# Side-chain substitutions in a minibinder against cell wall protein PhiA

This site on the cell wall protein PhiA, from Pleosporaceae, gives a binder few large side chains to grip and little charge to pair with. It consists mostly of loops rich in alanine, glycine, proline and threonine, where small nonpolar surfaces lie beside polar backbone groups. The chemical problem is to cover the former without leaving the latter buried and unpaired. All structures and outcomes here are predicted, and none is measured.

Target sequence: MKFTTAAVVAAAAGLATALPADAKIKDGDVFTIQTIRSGSDLQYNTWKAVQNSLVINAGEQNAACGPEPHNYASFQLNNGTLYLYTANPPQQLFVDRSGMGQGVIQYTTGAQGMARNGERRTFAVNDDGNLVFRDQTGQEIGFQACKPSLDGGYSVWLDIVTNPAGADECLGFTARAIKEENPVKCLYTTNP

Starting binder, 63 residues: QKYFTEEEEREFLRLLKKFLGLNPDDDDDDDDFFFTEENLRTYKDMQEDPELYRAIYEELKRR

Co-folded model of the target and the binder:
Amino acid sequence: MKFTTAAVVAAAAGLATALPADAKIKDGDVFTIQTIRSGSDLQYNTWKAVQNSLVINAGEQNAACGPEPHNYASFQLNNGTLYLYTANPPQQLFVDRSGMGQGVIQYTTGAQGMARNGERRTFAVNDDGNLVFRDQTGQEIGFQACKPSLDGGYSVWLDIVTNPAGADECLGFTARAIKEENPVKCLYTTNP
Amino acid sequence: QKYFTEEEEREFLRLLKKFLGLNPDDDDDDDDFFFTEENLRTYKDMQEDPELYRAIYEELKRR
């Protein structure tokens, strides 16, 4: 029996042990996003992509993934744009921070335009391994999970407005990015 | 080497648009439909990863 005690050690070794440079999420890496909020029903649940939205604790995604069943969403970053990991056509996330958008997060498919005040090129996985919105000053903004949403779950919003769109309940959380070694390409459902 | 027939390619794009909520009308026989930049990228990827696209195609047909 062998076990690895990759324990956090001295400052430099601790950084190397926790997240060596080549283990960080980089452009081109495919990852899932796990929700971290202890004491809530969000804890450890993986993000899904359904009907142009990102959701947690919702039911079936109904994504088209070929031979591989896949009831969670996989993501990829490219130059600050967050993509769902898809076959063609591409599906890309945007955030609308305007007064009307209130931090809504949605994805477009193919050549579709985003909302008038939508922003892309604003997503990053930080040094702690968490997905964040990074504004033009480099300040990190997190996410919140809001009800009601599909199938009694939560929708994911940027954490900038209390109870966006009149939501009943919102819970802030940490979005932990987890690298996938054998990711599956899908096409995710939309809401025309 | 041909992995999809022309008819399968047309059917795939029609099923794909239906699934994604894009315009799925039978008007998709137009040459412009087949020469859009997105369609050309999809055709290229179908040749580079035919097993994936065959699997997606068969799944979309079942729906």

In the starting model, binder helix 1 rests against target P89 and L187 through T190, helix 2 meets target N88 and G110, and helix 3 runs from target K185 and A87 to the loop around A64. Each variant is made from the running best and compared with it.

## L52Y/I56V/L60Q

The predicted effect of L52Y/I56V/L60Q, all in helix 3, is strongly negative. In the starting design, binder L52 lies against target K185, while I56 and L60 only graze the target, near G66 and A64 respectively. The variant cannot be placed reliably. Shrinking one nonpolar residue and making another polar may disturb helix packing, but no substitution is isolated. The starting design stays.

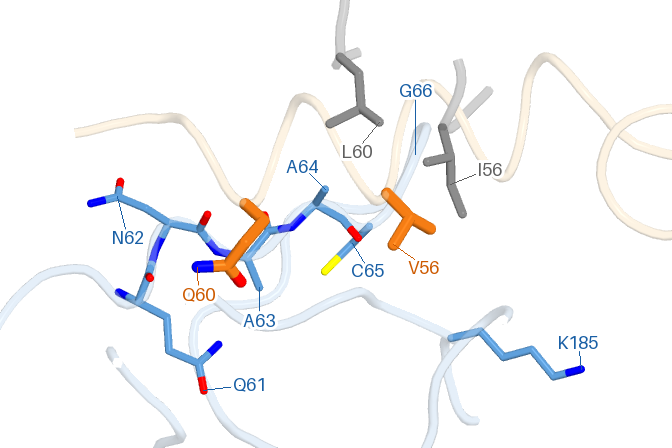
Binder L60Q and I56V laid onto the earlier pose, with old side chains in gray, new ones in orange, and target Q61 through G66 and K185 in blue. Here and below, any dashes link polar atoms that lie close in one sampled model; some don't hold up in repeat predictions, and the text doesn't count them.

## F19R/R41F

F19R/R41F has a large negative predicted effect and is discarded. Binder F19 in helix 1 originally spans target A64, L187, Y188 and T189, and R41 in helix 2 makes a backbone hydrogen bond to target N88. No dependable binding arrangement emerges for the variant. A charge on the largely nonpolar patch beneath F19 is a plausible cause, although R41F may contribute.

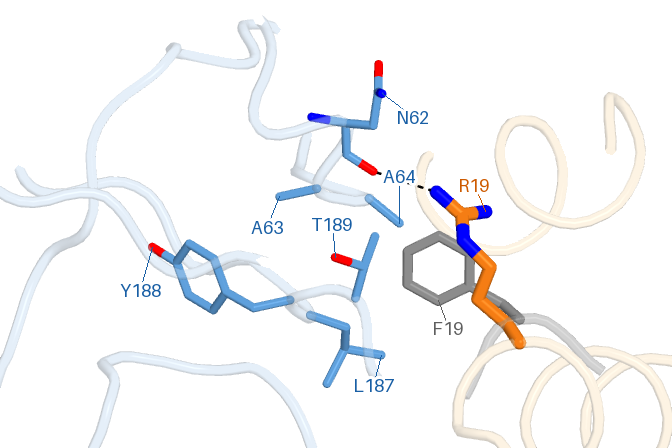
Binder F19R with target A64, L187, Y188 and T189.

## L16Q/E59S

For L16Q/E59S, the predicted effect is strongly negative. In helix 1, binder Q16 keeps the leucine's contact with target L187 and trades P89 for a hydrogen bond to the N88 backbone. In helix 3, the shorter S59 still bonds to the backbone of target C65 but loses G66 and A64. The binder also shifts, and its A55 leaves target P67. Either substitution could be responsible, and the pair is dropped.

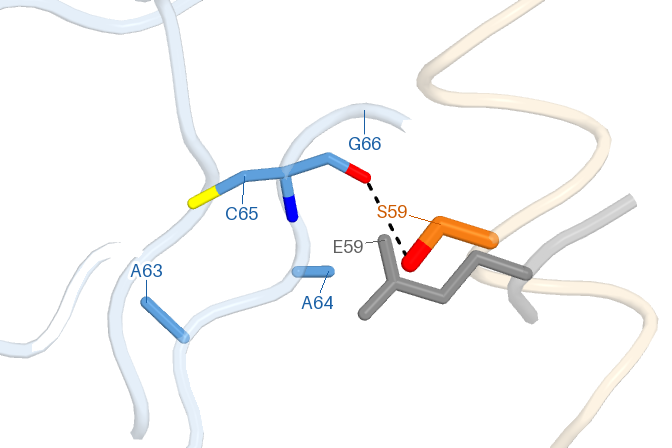
Binder E59S beside target A63, A64, C65 and G66.

## E38K/Y53W/R63N

Combining E38K/Y53W/R63N gives a strongly negative predicted effect, so the starting design remains the running best. Beforehand, binder E38 in helix 2 touches target G110, Y53 in helix 3 covers target A87 and bonds to the N88 backbone, and the terminal R63 bonds to the backbone of target N62 and A63. The variant's placement is too uncertain to show which change matters.

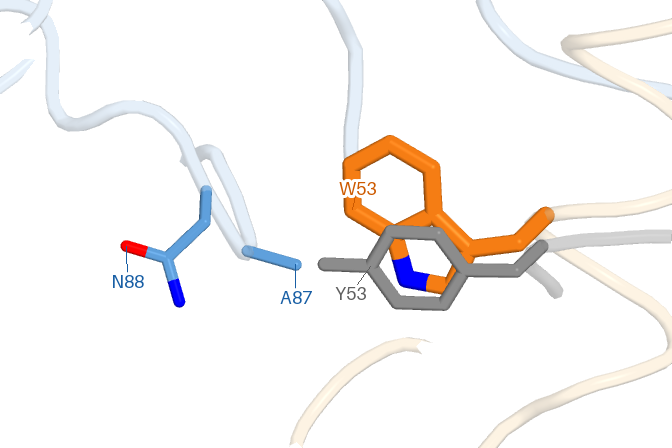
Binder Y53W with target A87 and N88.

## L20F/E38F

The predicted effect of L20F/E38F is positive, and this variant becomes the running best. Binder F20 in helix 1 retains the leucine's contacts with target P89, T109 and T190, including the backbone hydrogen bond to T190, and also reaches L187. Binder F38 gives up target G110 and only brushes N88, while binder F34 gains target T109 and Q112. Fuller nonpolar coverage probably helps, though neither substitution can be credited alone.

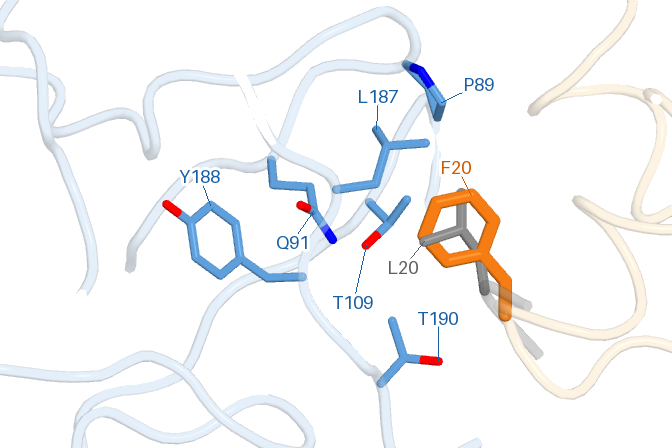
Binder L20F among target P89, T109, L187 and T190.

## D45S

D45S is essentially neutral in its predicted effect and is not kept. In the running best, binder D45 in helix 2 makes only marginal contact with target N88, whereas serine forms a hydrogen bond to it. Elsewhere, binder L60 gains target A64 and binder E59 loses its bond to target C65. These small changes may cancel.

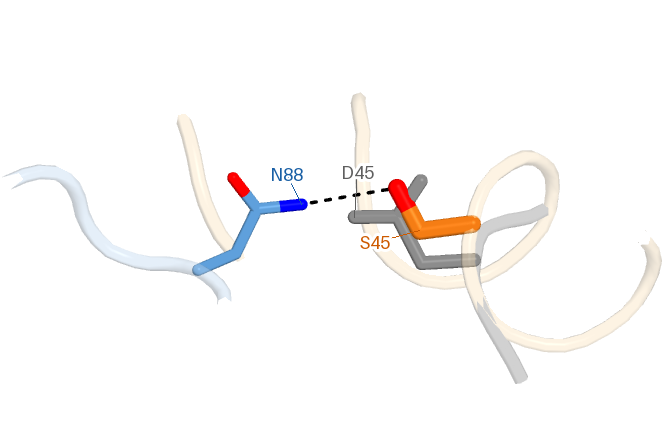
Binder D45S next to target N88.

## L16Q

On its own, L16Q has a positive predicted effect and is carried forward. Binder L16 by now only grazes target L187. Glutamine sits against that residue and hydrogen-bonds to the target N88 backbone, plausibly satisfying a polar group that leucine cannot. Binder F38 settles onto target P90, G110 and A111, although binder F34 loses its new contacts and E59 its bond to target C65. The earlier L16Q/E59S result may therefore reflect E59S or the absence of F20 and F38.

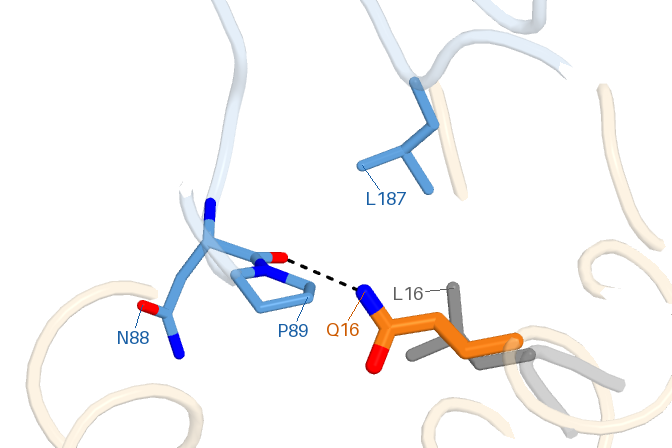
Binder L16Q with target N88, P89 and L187.

## F20L/L52W

With F20L/L52W, the predicted effect is negative, and the running best stands. Returning binder position 20 to leucine removes its contact with target L187. Binder W52 keeps target K185 and adds A87 and a hydrogen bond to the K185 backbone, while binder Y53 loses target A87 and F19 loses target Y188. Thinner packing by helix 1 may outweigh whatever tryptophan adds.

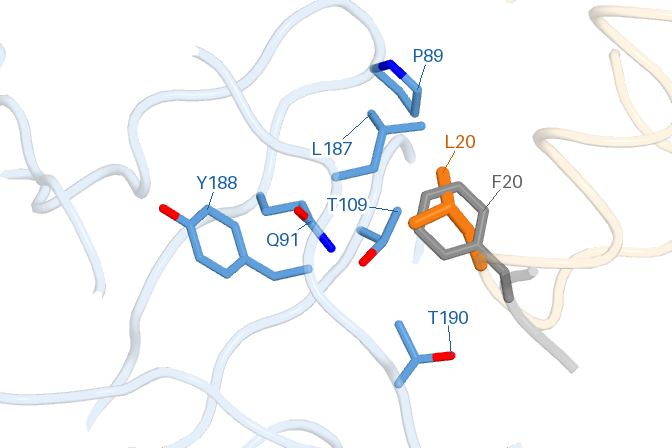
Binder F20L among target P89, T109, L187 and T190.

## F19L/D32S/F38W

F19L/D32S/F38W leaves the prediction about unchanged and is not adopted. Binder L19 holds target L187 and T189 but no longer reaches A63, A64 or Y188. In a binder loop, S32 loses the aspartate's faint contact with target A111 and Q112. Binder W38 covers target N88, P89, P90 and G110, without the earlier A111 contact or backbone hydrogen bond to N88. Positions 19 and 38 appear to tolerate other hydrophobic residues, at least in this combination.

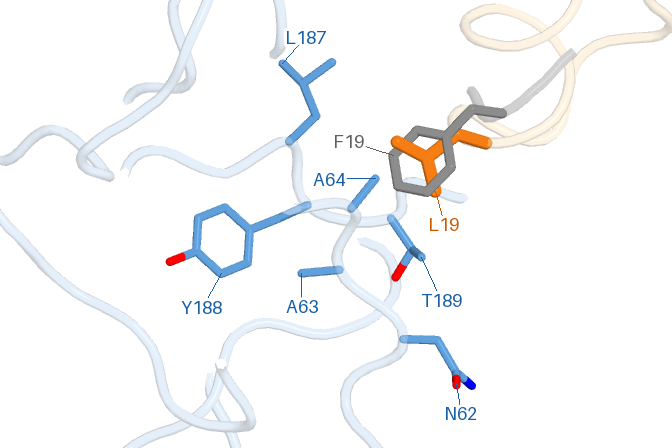
Binder F19L with target A63, A64, L187, Y188 and T189.

## L22S/Y53K/A55E

The predicted effect of L22S/Y53K/A55E is negative by a wide margin, and the variant is set aside. In the running best, binder loop residue L22 skims target P192, Y53 engages target A87 and N88, and A55 in helix 3 fits against target G66 and P67. The variant has no trustworthy placement. New charges facing these uncharged loops could explain the loss.

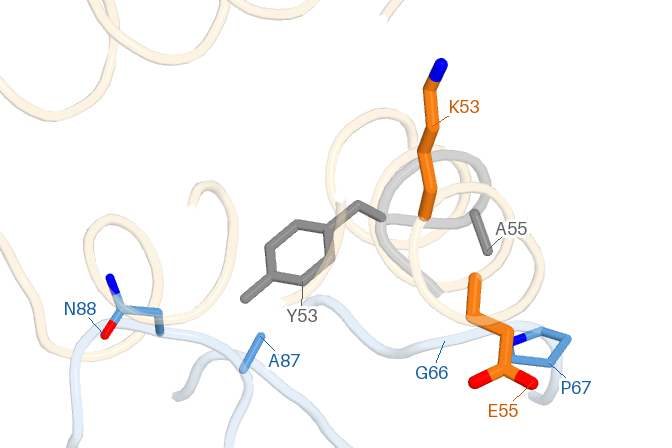
Binder Y53K and A55E laid onto the earlier pose, with target G66, P67, A87 and N88.

## L22M/D32E/Y53F

L22M/D32E/Y53F produces a strongly negative predicted effect and is rejected. Binder M22 moves from the edge of target P192 to T109, and E32 has no persistent partner. Binder F53 still covers target A87 but lacks the hydroxyl for bonding to the N88 backbone, and binder F38 loses target P90, G110 and A111. The missing hydrogen bond is a likely cause, though it is not isolated here.

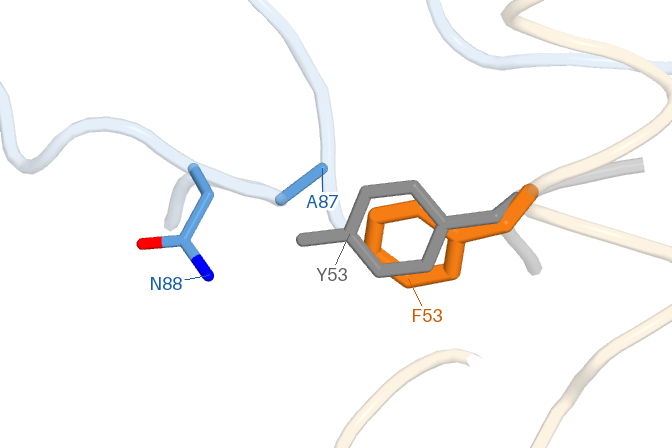
Binder Y53F beside target A87 and N88.

## Y53E

The single substitution Y53E has a large negative predicted effect. Glutamate keeps neither the tyrosine's contact with target A87 nor its bond to the N88 backbone. The binder shifts, and its F38 leaves target G110 and A111. This suggests that the ring and hydroxyl of Y53 help position the wider interface, and tyrosine is retained.

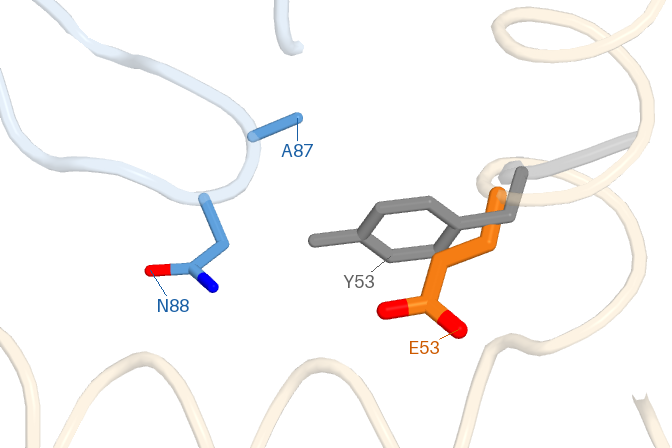
Binder Y53E with target A87 and N88.

## Q16Y/F19Y/F33L

For Q16Y/F19Y/F33L, the predicted effect is strongly negative, leaving the running best in place. Before substitution, binder Q16 bonds to the target N88 backbone, F19 bridges the target loops around A64 and L187, and F33 in helix 2 lies on target T109 and Q112. The variant yields no reliable complex. Crowding at position 16 or a buried hydroxyl at 19 is conceivable, but the cause is unresolved.

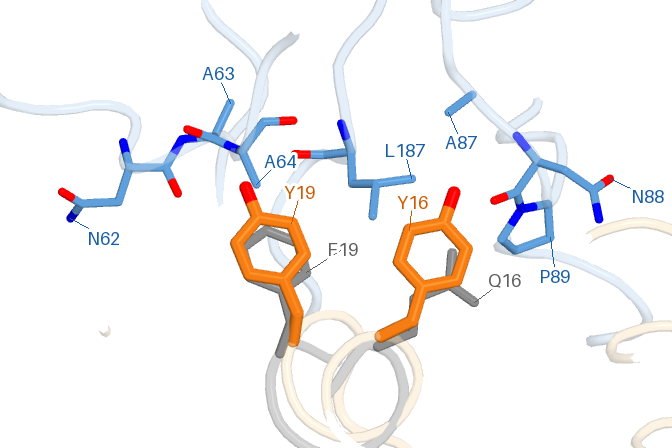
Binder F19Y and Q16Y laid onto the earlier pose, with target A63, A64, N88, P89 and L187.

## E9Q/K17R

The predicted effect of E9Q/K17R is neutral, and neither substitution is kept. Both binder positions lie in helix 1 and lack lasting contact with the target before or after, consistent with mild changes away from the interface mattering little.

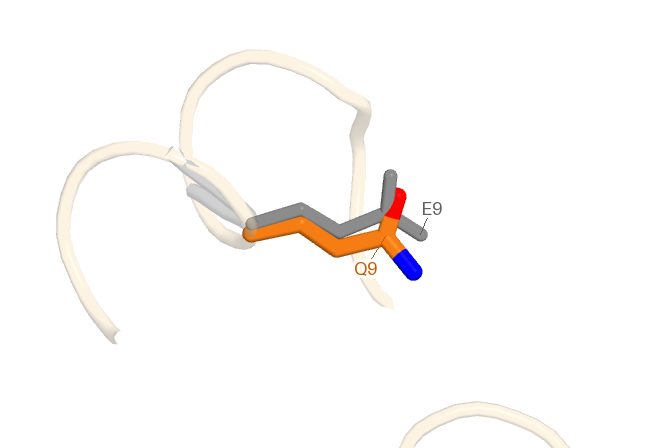
Binder E9Q, with no target residue close enough to be drawn.

## F20Y/L52F/Y53W

F20Y/L52F/Y53W is strongly negative in its predicted effect and is discarded. Binder Y20 and F52 preserve the contacts of the residues they replace. Binder W53 stays on target A87 but loses the bond to the N88 backbone, and binder F38 again leaves target G110 and A111. The resemblance to the variant containing Y53F points to position 53, although a cost from the other substitutions cannot be excluded.

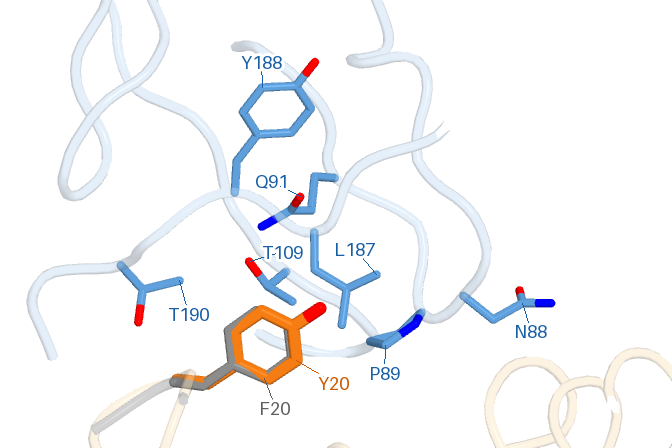
Binder F20Y among target P89, T109, L187 and T190.

## L52W

Alone, L52W has no appreciable predicted effect, and the running best is unchanged. Tryptophan keeps the leucine's contact with target K185, bonds to its backbone and extends to A87. However, binder Y53 loses target A87, Q16 loses target L187 and F38 loses target A111, so gains and losses may balance. This result implicates F20L in the negative outcome of F20L/L52W.

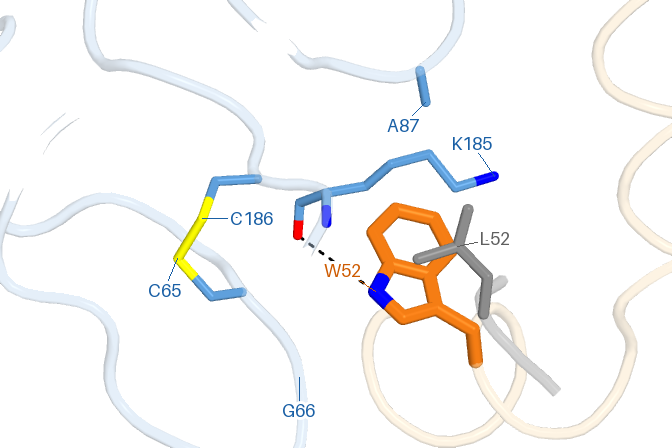
Binder L52W with target A87, K185 and C186.

## R41A

R41A gives a neutral predicted effect and does not replace the running best. Binder position 41 is only at the fringe of target N88, whether it holds arginine or alanine. The long, charged side chain thus seems to contribute little here.

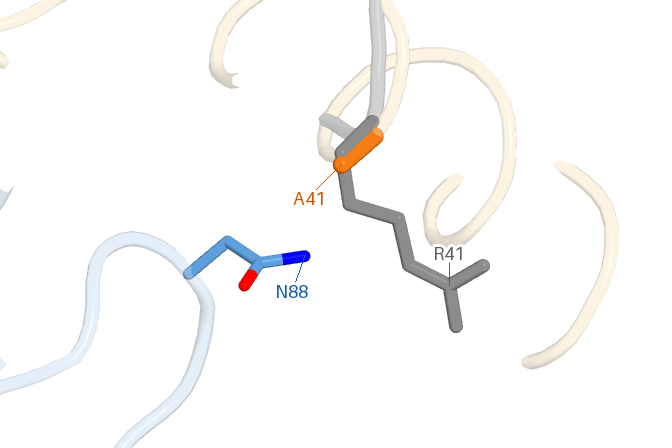
Binder R41A near target N88.

## L13I/R41A/L52W

The predicted effect of L13I/R41A/L52W is positive, making this variant the running best. Binder position 13 in helix 1 stays off the interface, A41 remains peripheral, and W52 again engages target A87 and K185, with the same losses nearby. Binder loop residue D49 now forms a salt bridge with target K185, while binder F34 and F35 gain target Q112 and P89 respectively. Because R41A and L52W are each neutral alone, the benefit presumably comes from L13I or from the combination. The contacts do not distinguish these possibilities.

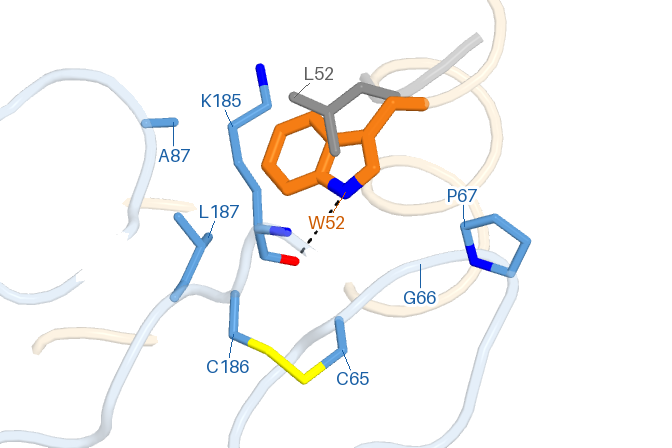
Binder L52W with target G66, P67, A87, K185 and L187.

## The final design

The overall best design carries L13I/L16Q/L20F/E38F/R41A/L52W. Relative to the start, the combined predicted effect is strongly positive, and the interface is modelled with confidence.

Final sequence: QKYFTEEEEREFIRLQKKFFGLNPDDDDDDDDFFFTEFNLATYKDMQEDPEWYRAIYEELKRR

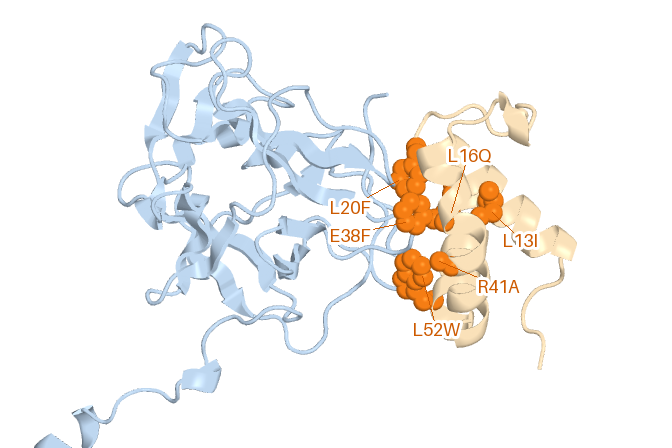
The whole final complex, with the target in pale blue, the binder in pale orange and the side chains that differ from the start as orange spheres.

## What PhiA wants from a binder

The predictions favor broad hydrophobic side chains over the target's nonpolar patches. Binder F19 and F20 together cover target A64, P89, T109 and L187 through T190, and binder F38 covers target P89, P90 and G110, supported by its neighbors F34 and F35. Phenylalanine appears preferable to leucine at position 20, whereas leucine at 19 and tryptophan at 38 are tolerated together.

They also favor polar groups that reach the target's loop backbone. Glutamine at binder position 16 bonds to target N88 and helps when F20 and F38 are present. The long side chains of binder E59 and R63 reach the target loop from N62 to G66, though neither is tested alone. Tyrosine is favored at binder position 53: every variant replacing it has a strongly negative predicted effect, even though Y53 is not among the final model's main contacts. Binder W52 and D49 engage target K185, with tryptophan favored only in combination, and nonpolar A55 and I56 fit against the target loop around G66.

The predictions argue against replacing binder Y53, even with another aromatic residue. Less certainly, since the evidence comes from combined substitutions, they also argue against charge at positions 19, 38 and 55, a bulky ring at 16 and a short side chain at 59. An added hydrogen bond need not improve predicted binding when other contacts are lost, as D45S and L52W each show.